Q: The target is the bacterial nitrogen regulatory protein P-II: MKKIEAIIKPFKLDEVKEALQDIGIQGLSVTEVKGFGRQKGHTELYRGAEYVVDFLPKVKVEVVVQDDMVDGAIEAIVQAARTDKIGDGKIFVSPVDQAIRIRTGESGDDAI

The starting binder is a nanobody (VHH): EVQLVESGGGLVQAGGSLRLSCVASGITLDGRLNAWYRQPPGNERDWVATIFNDKASYADSVKGRFTVSRDNAKNTLYLQMNSLEPEDTATYYCWDRRDKIWGQGTLVTVSS

This is the structural model for those sequences.
């Protein structure tokens, strides 16, 4: 099992959700986050003009998938989220040692 | 012109088997994410199975009974359906994610 965390532009959330659903991934979680990086949209306060150096709004989509689905899920997210502009985001993939469905106690691939 | 053409549907008794084929033209299936969907009469189209890089995943309702495969030399996607149940009655569609192309569908009817 792997956890996929995709930090993407907020307006791409619906497309990413649809892309994951299209390949049979039903359960996902969304967290609103703020990102700071190469994407512009900030100002600095003290350079003779008002600058606000802000984190930009992003969304983090989280899903846990079977090992066999990782590559397909990554491709689906990349195709759905890409604008080919700065700030398209990143995908992180990490191992998951245990998954447990709270209602039933099912574990591993049966819990996701 | 890109086309996906399903075949192999028909009438079968409960407990029986069918193999569906989906022949692609105008695209090469190798390296693509492909899926089978089904649309039961009067219902929405449901995901059945996905194949990508020779790895497959299945909806819970068909696990252990259905097998998706791809023959790259014949540019053909297959769905082997065993232990068919009346609830498997649907029009089955193959799908290519990259170009978002659907086939025309093949009807499978499972009688009790």
């Amino acid at each position: 099992m792997k956890k996929i965390e995709a930090i993407i532009k907020p307006f791409k959330l619906d497309e990413v959700k649809e892309a994951l659903q299209d390949i049979g991934i039903q359960g996902l979680s969304v967290t609103e986050v703020k990102g700071f990086g190469r994407q512009k949209g900030h100002t600095e306060l003290y350079r003779g003009a008002e600058y606000v150096v802000d984190f930009l709004p992003k969304v983090k989509v989280e899903v846990v998938v079977q090992d066999d689905m990782v590559d397909g899920a990554i491709e689906a997210i990349v195709q759905a989220a890409r604008t080919d502009k700065i700030g398209d985001g990143k995908i992180f993939v990490s191992p998951v040692d245990q998954a447990i469905r709270i209602r039933t106690g099912e574990s591993g691939d049966d819990a996701i | 012109e890109v086309q996906l053409v399903e075949s192999g549907g028909g009438l079968v008794q409960a407990g029986g088997s069918l193999r569906l084929s989906c022949v692609a033209s105008g695209i090469t299936l190798d390296g693509r994410l492909n899926a089978w969907y089904r649309q039961p009469p009067g219902n929405e189209r449901d995901w059945v199975a996905t194949i990508f890089n020779d790895k497959a995943s299945y909806a819970d309702s068909v696990k252990g009974r259905f097998t998706v495969s791809r023959d790259n030399a014949k540019n053909t996607l297959y769905l082997q359906m065993n232990s068919l149940e009346p609830e498997d009655t649907a029009t089955y569609y193959c799908w290519d994610r990259r170009d978002k192309i659907w086939g025309q569908g093949t009807l499978v009817t499972v009688s009790s």

What is the site like?

A: It is mostly helical and acidic. One stretch of the target presents Glu15, Glu18, Ala19, Asp22 and Ile23, followed by Gly24 in a loop. Another runs from Gln66, also in a loop, through Asp68, Met69, Asp71, Gly72, Glu75 and Ala76 to Gln79.

All structures and binding outcomes here are computed predictions, not measurements. Numbering is sequential along each chain, without an antibody scheme. Every swap is made in the binder, and each design is compared with the parent sequence, the best so far.

Q: What happens with p.Lys55Tyr and p.Arg97Pro?

A: The pair is predicted to weaken binding. In the parent, Lys55 of CDR2 rests against the target's Asp68, and Arg97 of CDR3 against its Ala19. The variant has no reliable pose, though losing positive charge beside an acidic surface may contribute.

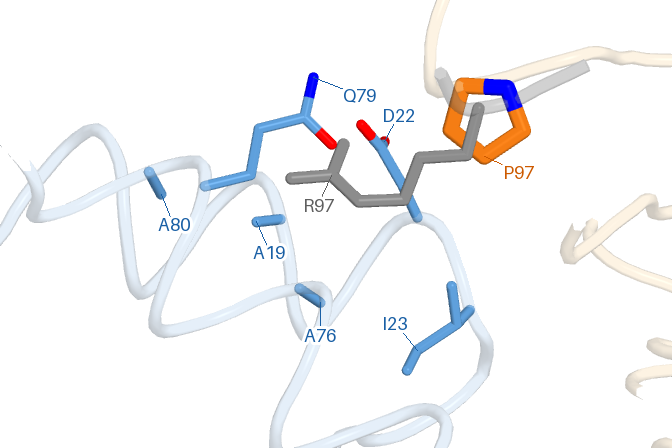
The p.Arg97Pro swap is overlaid on the parent's pose near Ala19 and Asp22, with the old side chain gray, the new one orange and target residues blue. Only one of the repeated predictions is pictured each time, with dashes for its possible hydrogen bonds; a bond that most other predictions lack is treated as absent in the text.

Q: And p.Phe52Tyr, p.Asp54Glu and p.Lys55Ser in CDR2?

A: These are predicted to impair binding. The parent's Phe52 lies across the target's Asp71, Gly72 and Glu75, while its Asp54 makes no lasting contact. The variant's placement is uncertain, so contacts cannot explain the result.

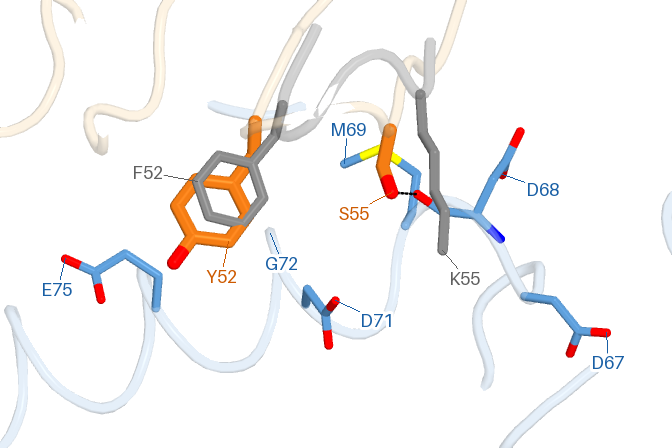
The p.Phe52Tyr and p.Lys55Ser swaps appear with the target's Asp68, Asp71, Gly72 and Glu75.

Q: What about p.Leu33Trp, p.Phe52His and p.Trp95Arg?

A: This design is predicted to destabilize the complex. Leu33 of CDR1 normally meets the target's Ile23 and Gly72, and Trp95 of CDR3 meets its Asp22. Changing several packing residues may spoil the fit, but there is no trustworthy pose to check.

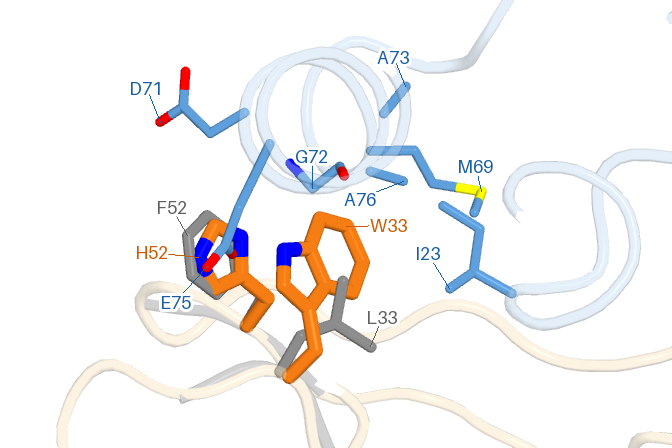
The p.Leu33Trp and p.Phe52His swaps are laid onto the parent's pose near the target's Ile23, Gly72 and Glu75.

Q: How do p.Leu33Glu and p.Thr50His fare?

A: They are predicted to weaken binding. Both original residues touch the target's Ile23, whose hydrocarbon side chain probably suits neither a charge nor a polar ring. The new arrangement is unresolved.

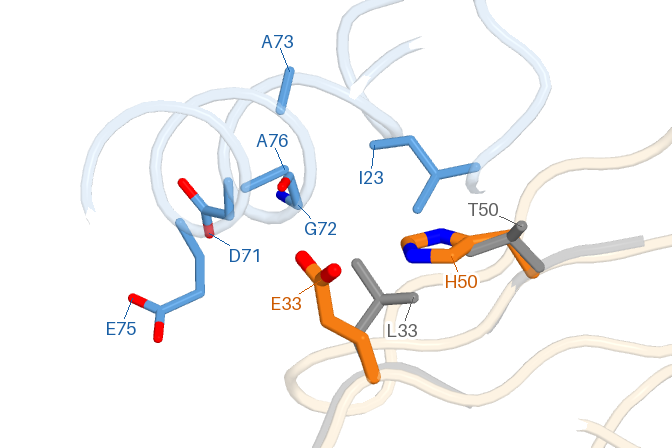
The p.Leu33Glu and p.Thr50His swaps are shown with the target's Ile23, Gly72 and Ala76.

Q: Suppose we combine p.Phe52Leu and p.Lys55Gly?

A: That is predicted to impair binding. Both swaps shrink side chains facing the target's helix from Asp68 to Glu75, but without a dependable pose neither can be singled out.

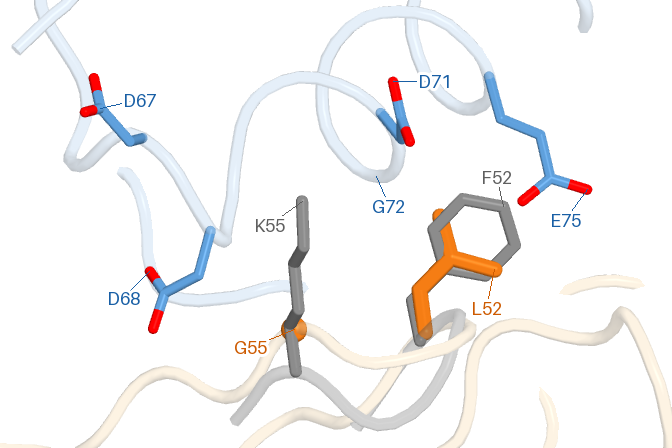
The p.Phe52Leu and p.Lys55Gly swaps appear beside the target's Asp68, Asp71 and Glu75.

Q: What does p.Ser57Gly do?

A: It is predicted to strengthen binding greatly, and this design becomes the parent sequence. Ser57 of CDR2 sits against the target's Met69. Gly57 only grazes that methionine, and the binder's Thr50 now reaches it. Removing the side chain plausibly lets the surfaces settle closer.

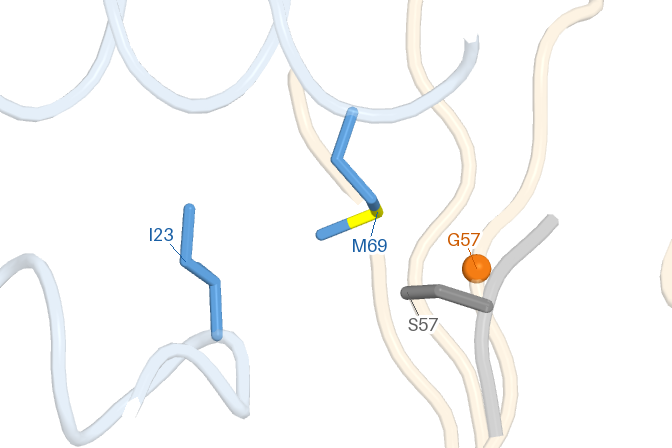
The p.Ser57Gly swap is shown with the target's Ile23 and Met69.

Q: On that parent, what about p.Phe52Ile and p.Arg98Ile?

A: They are predicted to destabilize the complex severely. The parent's Phe52 still covers the target's Asp71, Gly72 and Glu75, while its Arg98, in CDR3, just brushes the target's Gln79. A ring and a charge are lost, but no clear pose shows which matters.

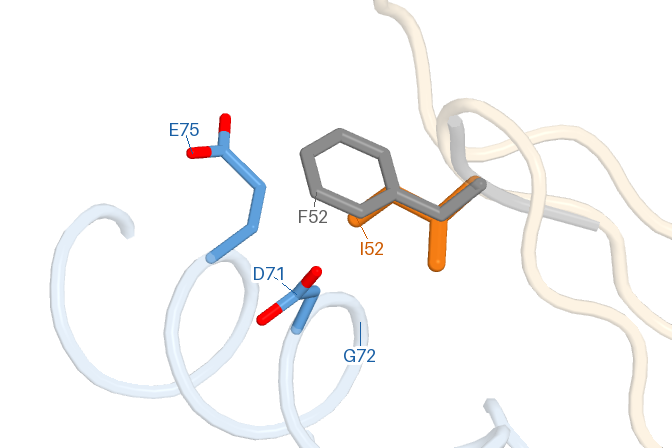
The p.Phe52Ile swap is overlaid on the parent's pose by the target's Asp71, Gly72 and Glu75.

Q: And p.Gly57Arg?

A: This swap is predicted to weaken binding sharply, leaving no credible pose. Since glycine also outperforms serine here, space beside the target's Met69 is probably too tight for arginine, despite the acidic residues nearby.

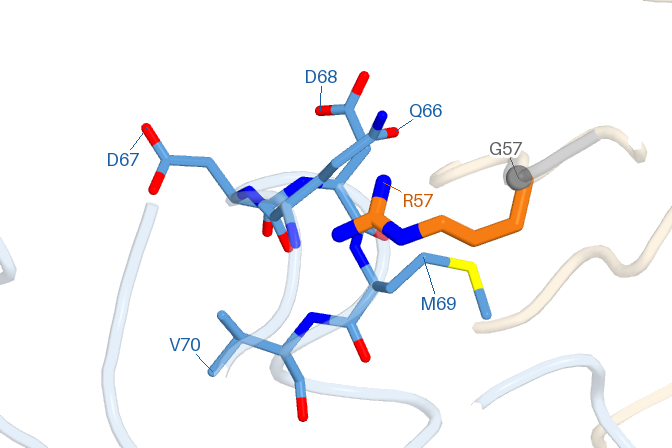
The p.Gly57Arg swap is placed on the parent's pose near the target's Gln66, Asp68 and Met69.

Q: How about p.Phe52Leu, p.Arg97Tyr and p.Arg98Lys?

A: Together they are predicted to impair binding greatly. Lysine preserves the charge at 98, but the ring at 52 goes, as does the arginine against the target's Ala19. Where this variant sits is unclear, so the cause remains open.

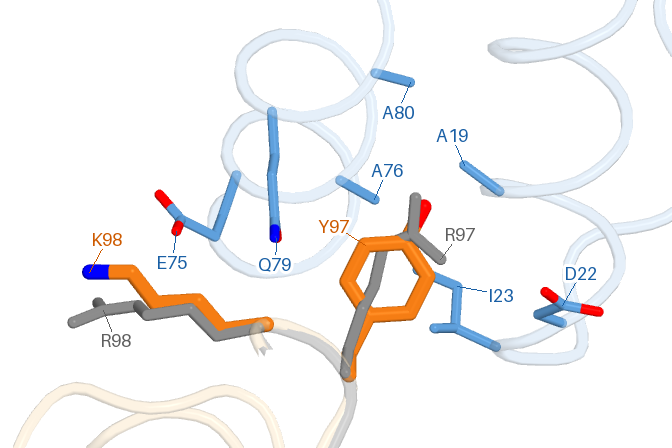
The p.Arg97Tyr and p.Arg98Lys swaps are overlaid on the parent's pose near the target's Ala19, Asp22 and Gln79.

Q: What comes of p.Leu33Gly and p.Thr50Lys?

A: The design is predicted to destabilize the complex strongly. The parent's Thr50 hydrogen-bonds to the backbone of the target's Ile23 and nestles against Ile23 and Met69. Lysine may crowd that spot, while glycine removes Leu33's nonpolar cover. No firm pose confirms either idea.

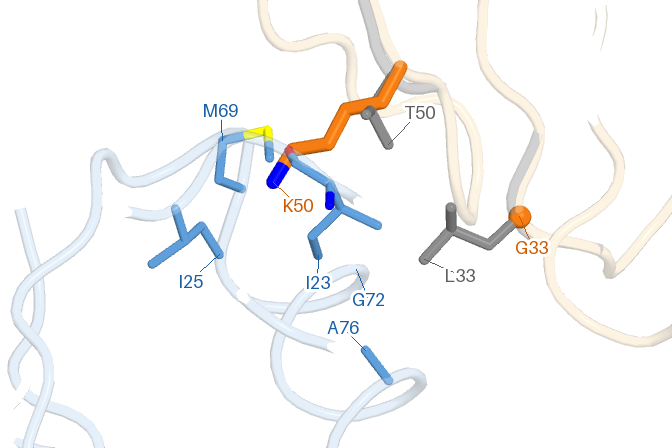
The p.Thr50Lys and p.Leu33Gly swaps are laid onto the parent's pose near the target's Ile23, Met69 and Gly72.

Q: And p.Asn34Leu with p.Lys55Gly?

A: The pair is predicted to improve binding and is carried forward. Gly55 gives up the lysine's salt bridge to the target's Asp71 and hardly reaches its Asp68. However, the binder's Leu33 gains contact with the target's Glu75 and Ala76, and the backbone of the binder's Ala56 hydrogen-bonds to the target's Gln66.

Position 34, in CDR1, has no steady target contact either way, so any effect is probably indirect. Since p.Lys55Gly also appears in a less favorable design, it cannot take the credit alone.

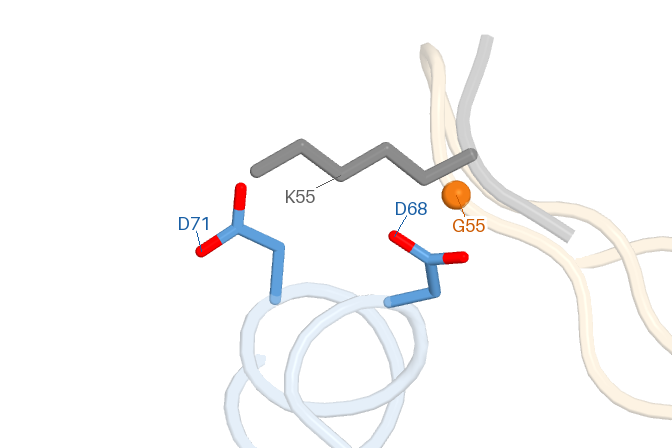
The p.Lys55Gly swap is shown with the target's Asp68 and Asp71.

Q: What happens with p.Thr50Ser, p.Phe52Val and p.Gly55Trp?

A: They are predicted to stabilize the complex, giving a new parent sequence with a shifted pose. Trp55 spreads over the target's Ile23, Met69, Asp71 and Gly72 and hydrogen-bonds to its Asp68 backbone. Val52 keeps only the contact with the target's Glu75. Ser50 stays against the target's Ile23 but leaves Met69, and its hydrogen bond moves to the Asp22 backbone.

The binder's Tyr37 now bonds to the side chain of the target's Asp22 instead of its backbone, which the binder's Trp47 takes up. The binder's Gly31 gains a backbone bond to the target's Gln79, while the Ala56 bond and Leu33's contact with Glu75 disappear. Smaller residues at 50 and 52 may make room for the tryptophan, though no swap is isolated.

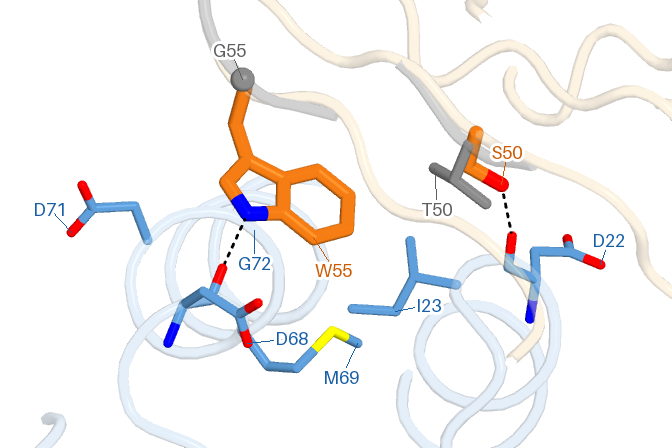
The p.Gly55Trp and p.Thr50Ser swaps appear near the target's Asp22, Ile23 and Met69, with the old binder laid onto the new pose.

Q: What about p.Trp55Ser and p.Arg97His from there?

A: They are predicted to weaken binding markedly. Ser55 touches only the target's Asp71. The parent's Arg97 forms salt bridges with the target's Glu15, Glu18 and Asp22. His97, shorter and mostly neutral, loses these, though it hydrogen-bonds to Asp22. Extra packing by the binder's Leu33 and Val52 apparently cannot compensate.

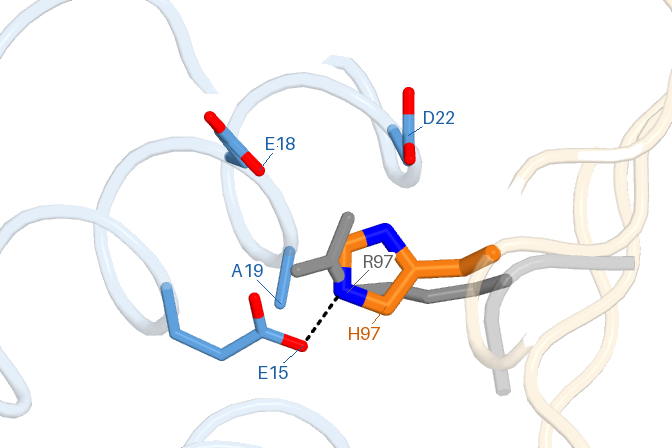
The p.Arg97His swap is shown with the target's Glu15, Glu18, Ala19 and Asp22.

Q: And p.Leu33Thr with p.Ala35Leu?

A: This combination is predicted to impair binding heavily. Thr33 trades packing against the target's Ile23 and Ala76 for a hydrogen bond to its Gln79. Leu35 presses on the target's Asp22, which alanine scarcely reaches, and may displace neighbors: the binder's Trp47 loses its packing there and Trp95 its hydrogen bond. The binder's Gly31 also loses its bond.

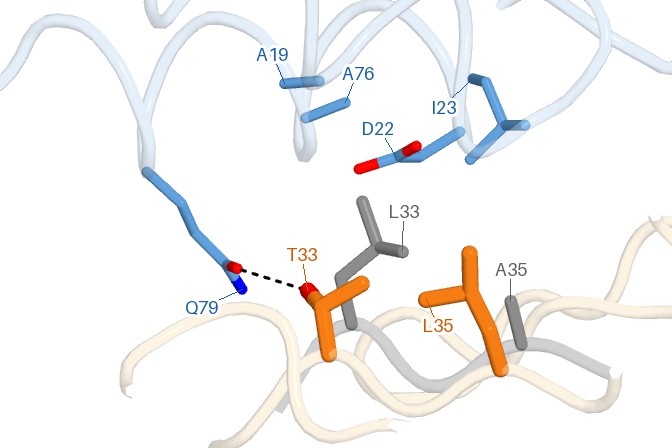
The p.Leu33Thr and p.Ala35Leu swaps appear with the target's Asp22, Ile23, Ala76 and Gln79.

Q: What does p.Gly31Lys do in CDR1?

A: It is predicted to leave binding about the same, so the parent stays. The bond to the target's Gln79 comes from the backbone and survives. The binder's Asn53 gains packing against the target's Glu75, with no evident benefit.

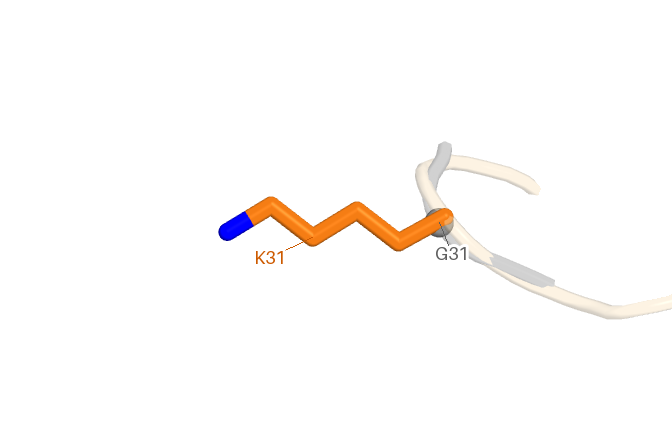
The p.Gly31Lys swap is shown, with no target residue close enough to draw.

Q: How do p.Val52His and p.Arg97Leu fare?

A: They are predicted to destabilize the complex greatly, and no convincing pose emerges. Leucine cannot replace Arg97's salt bridges, and histidine may crowd the target's Glu75, where Val52 rests. Their separate effects are unknown.

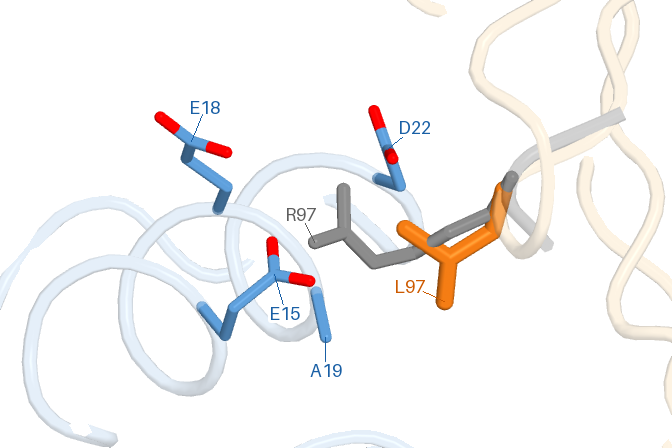
The p.Arg97Leu swap is overlaid on the parent's pose near the target's Glu15, Glu18 and Asp22.

Q: And p.Gly31Ala?

A: Predicted binding is essentially unchanged, and the swap is not kept. As with lysine, the backbone bond to the target's Gln79 persists and the binder's Asn53 settles against the target's Glu75. The side chain at 31 seems to matter little.

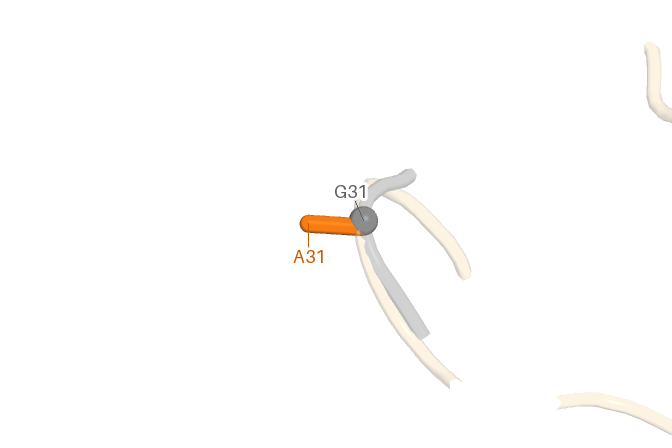
The p.Gly31Ala swap is shown, with no target residue within drawing range.

Q: Which design is best overall?

A: The one carrying p.Asn34Leu, p.Thr50Ser, p.Phe52Val, p.Lys55Trp and p.Ser57Gly. It has a confident modelled interface and is predicted to strengthen binding greatly over the start.

Its sequence is: EVQLVESGGGLVQAGGSLRLSCVASGITLDGRLLAWYRQPPGNERDWVASIVNDWAGYADSVKGRFTVSRDNAKNTLYLQMNSLEPEDTATYYCWDRRDKIWGQGTLVTVSS

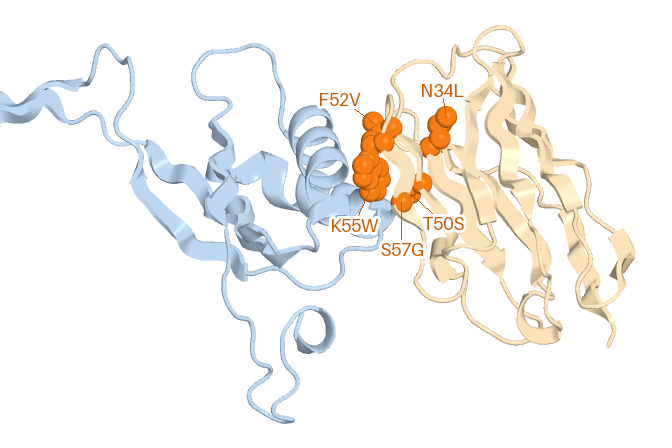
The whole final complex shows the target in pale blue, the binder in pale orange and side chains that differ from the start as orange spheres.

Q: What does this target want from a binder?

A: The predictions favor positive charge facing the target's Glu15, Glu18 and Asp22, supplied by the binder's Arg97 and, at the glutamates, Lys100. The binder's Lys63 similarly pairs with the target's Asp68. The target's Asp22 also takes hydrogen bonds from the binder's Tyr37, Trp47, Ser50 and Trp95.

Around the target's Ile23, Met69, Gly72 and Ala76, the predictions favor nonpolar cover from the binder's Leu33 and Trp55, with small neighbors at 50 and 52. Glycine at binder position 57 is the only gain traced to a single swap, while position 31 tolerates lysine or alanine.

Avoid bulk at binder position 57. More tentatively, because these swaps come in combinations, avoid replacing Leu33 or Arg97, shrinking Trp55 in this pose, or enlarging positions 35 and 50.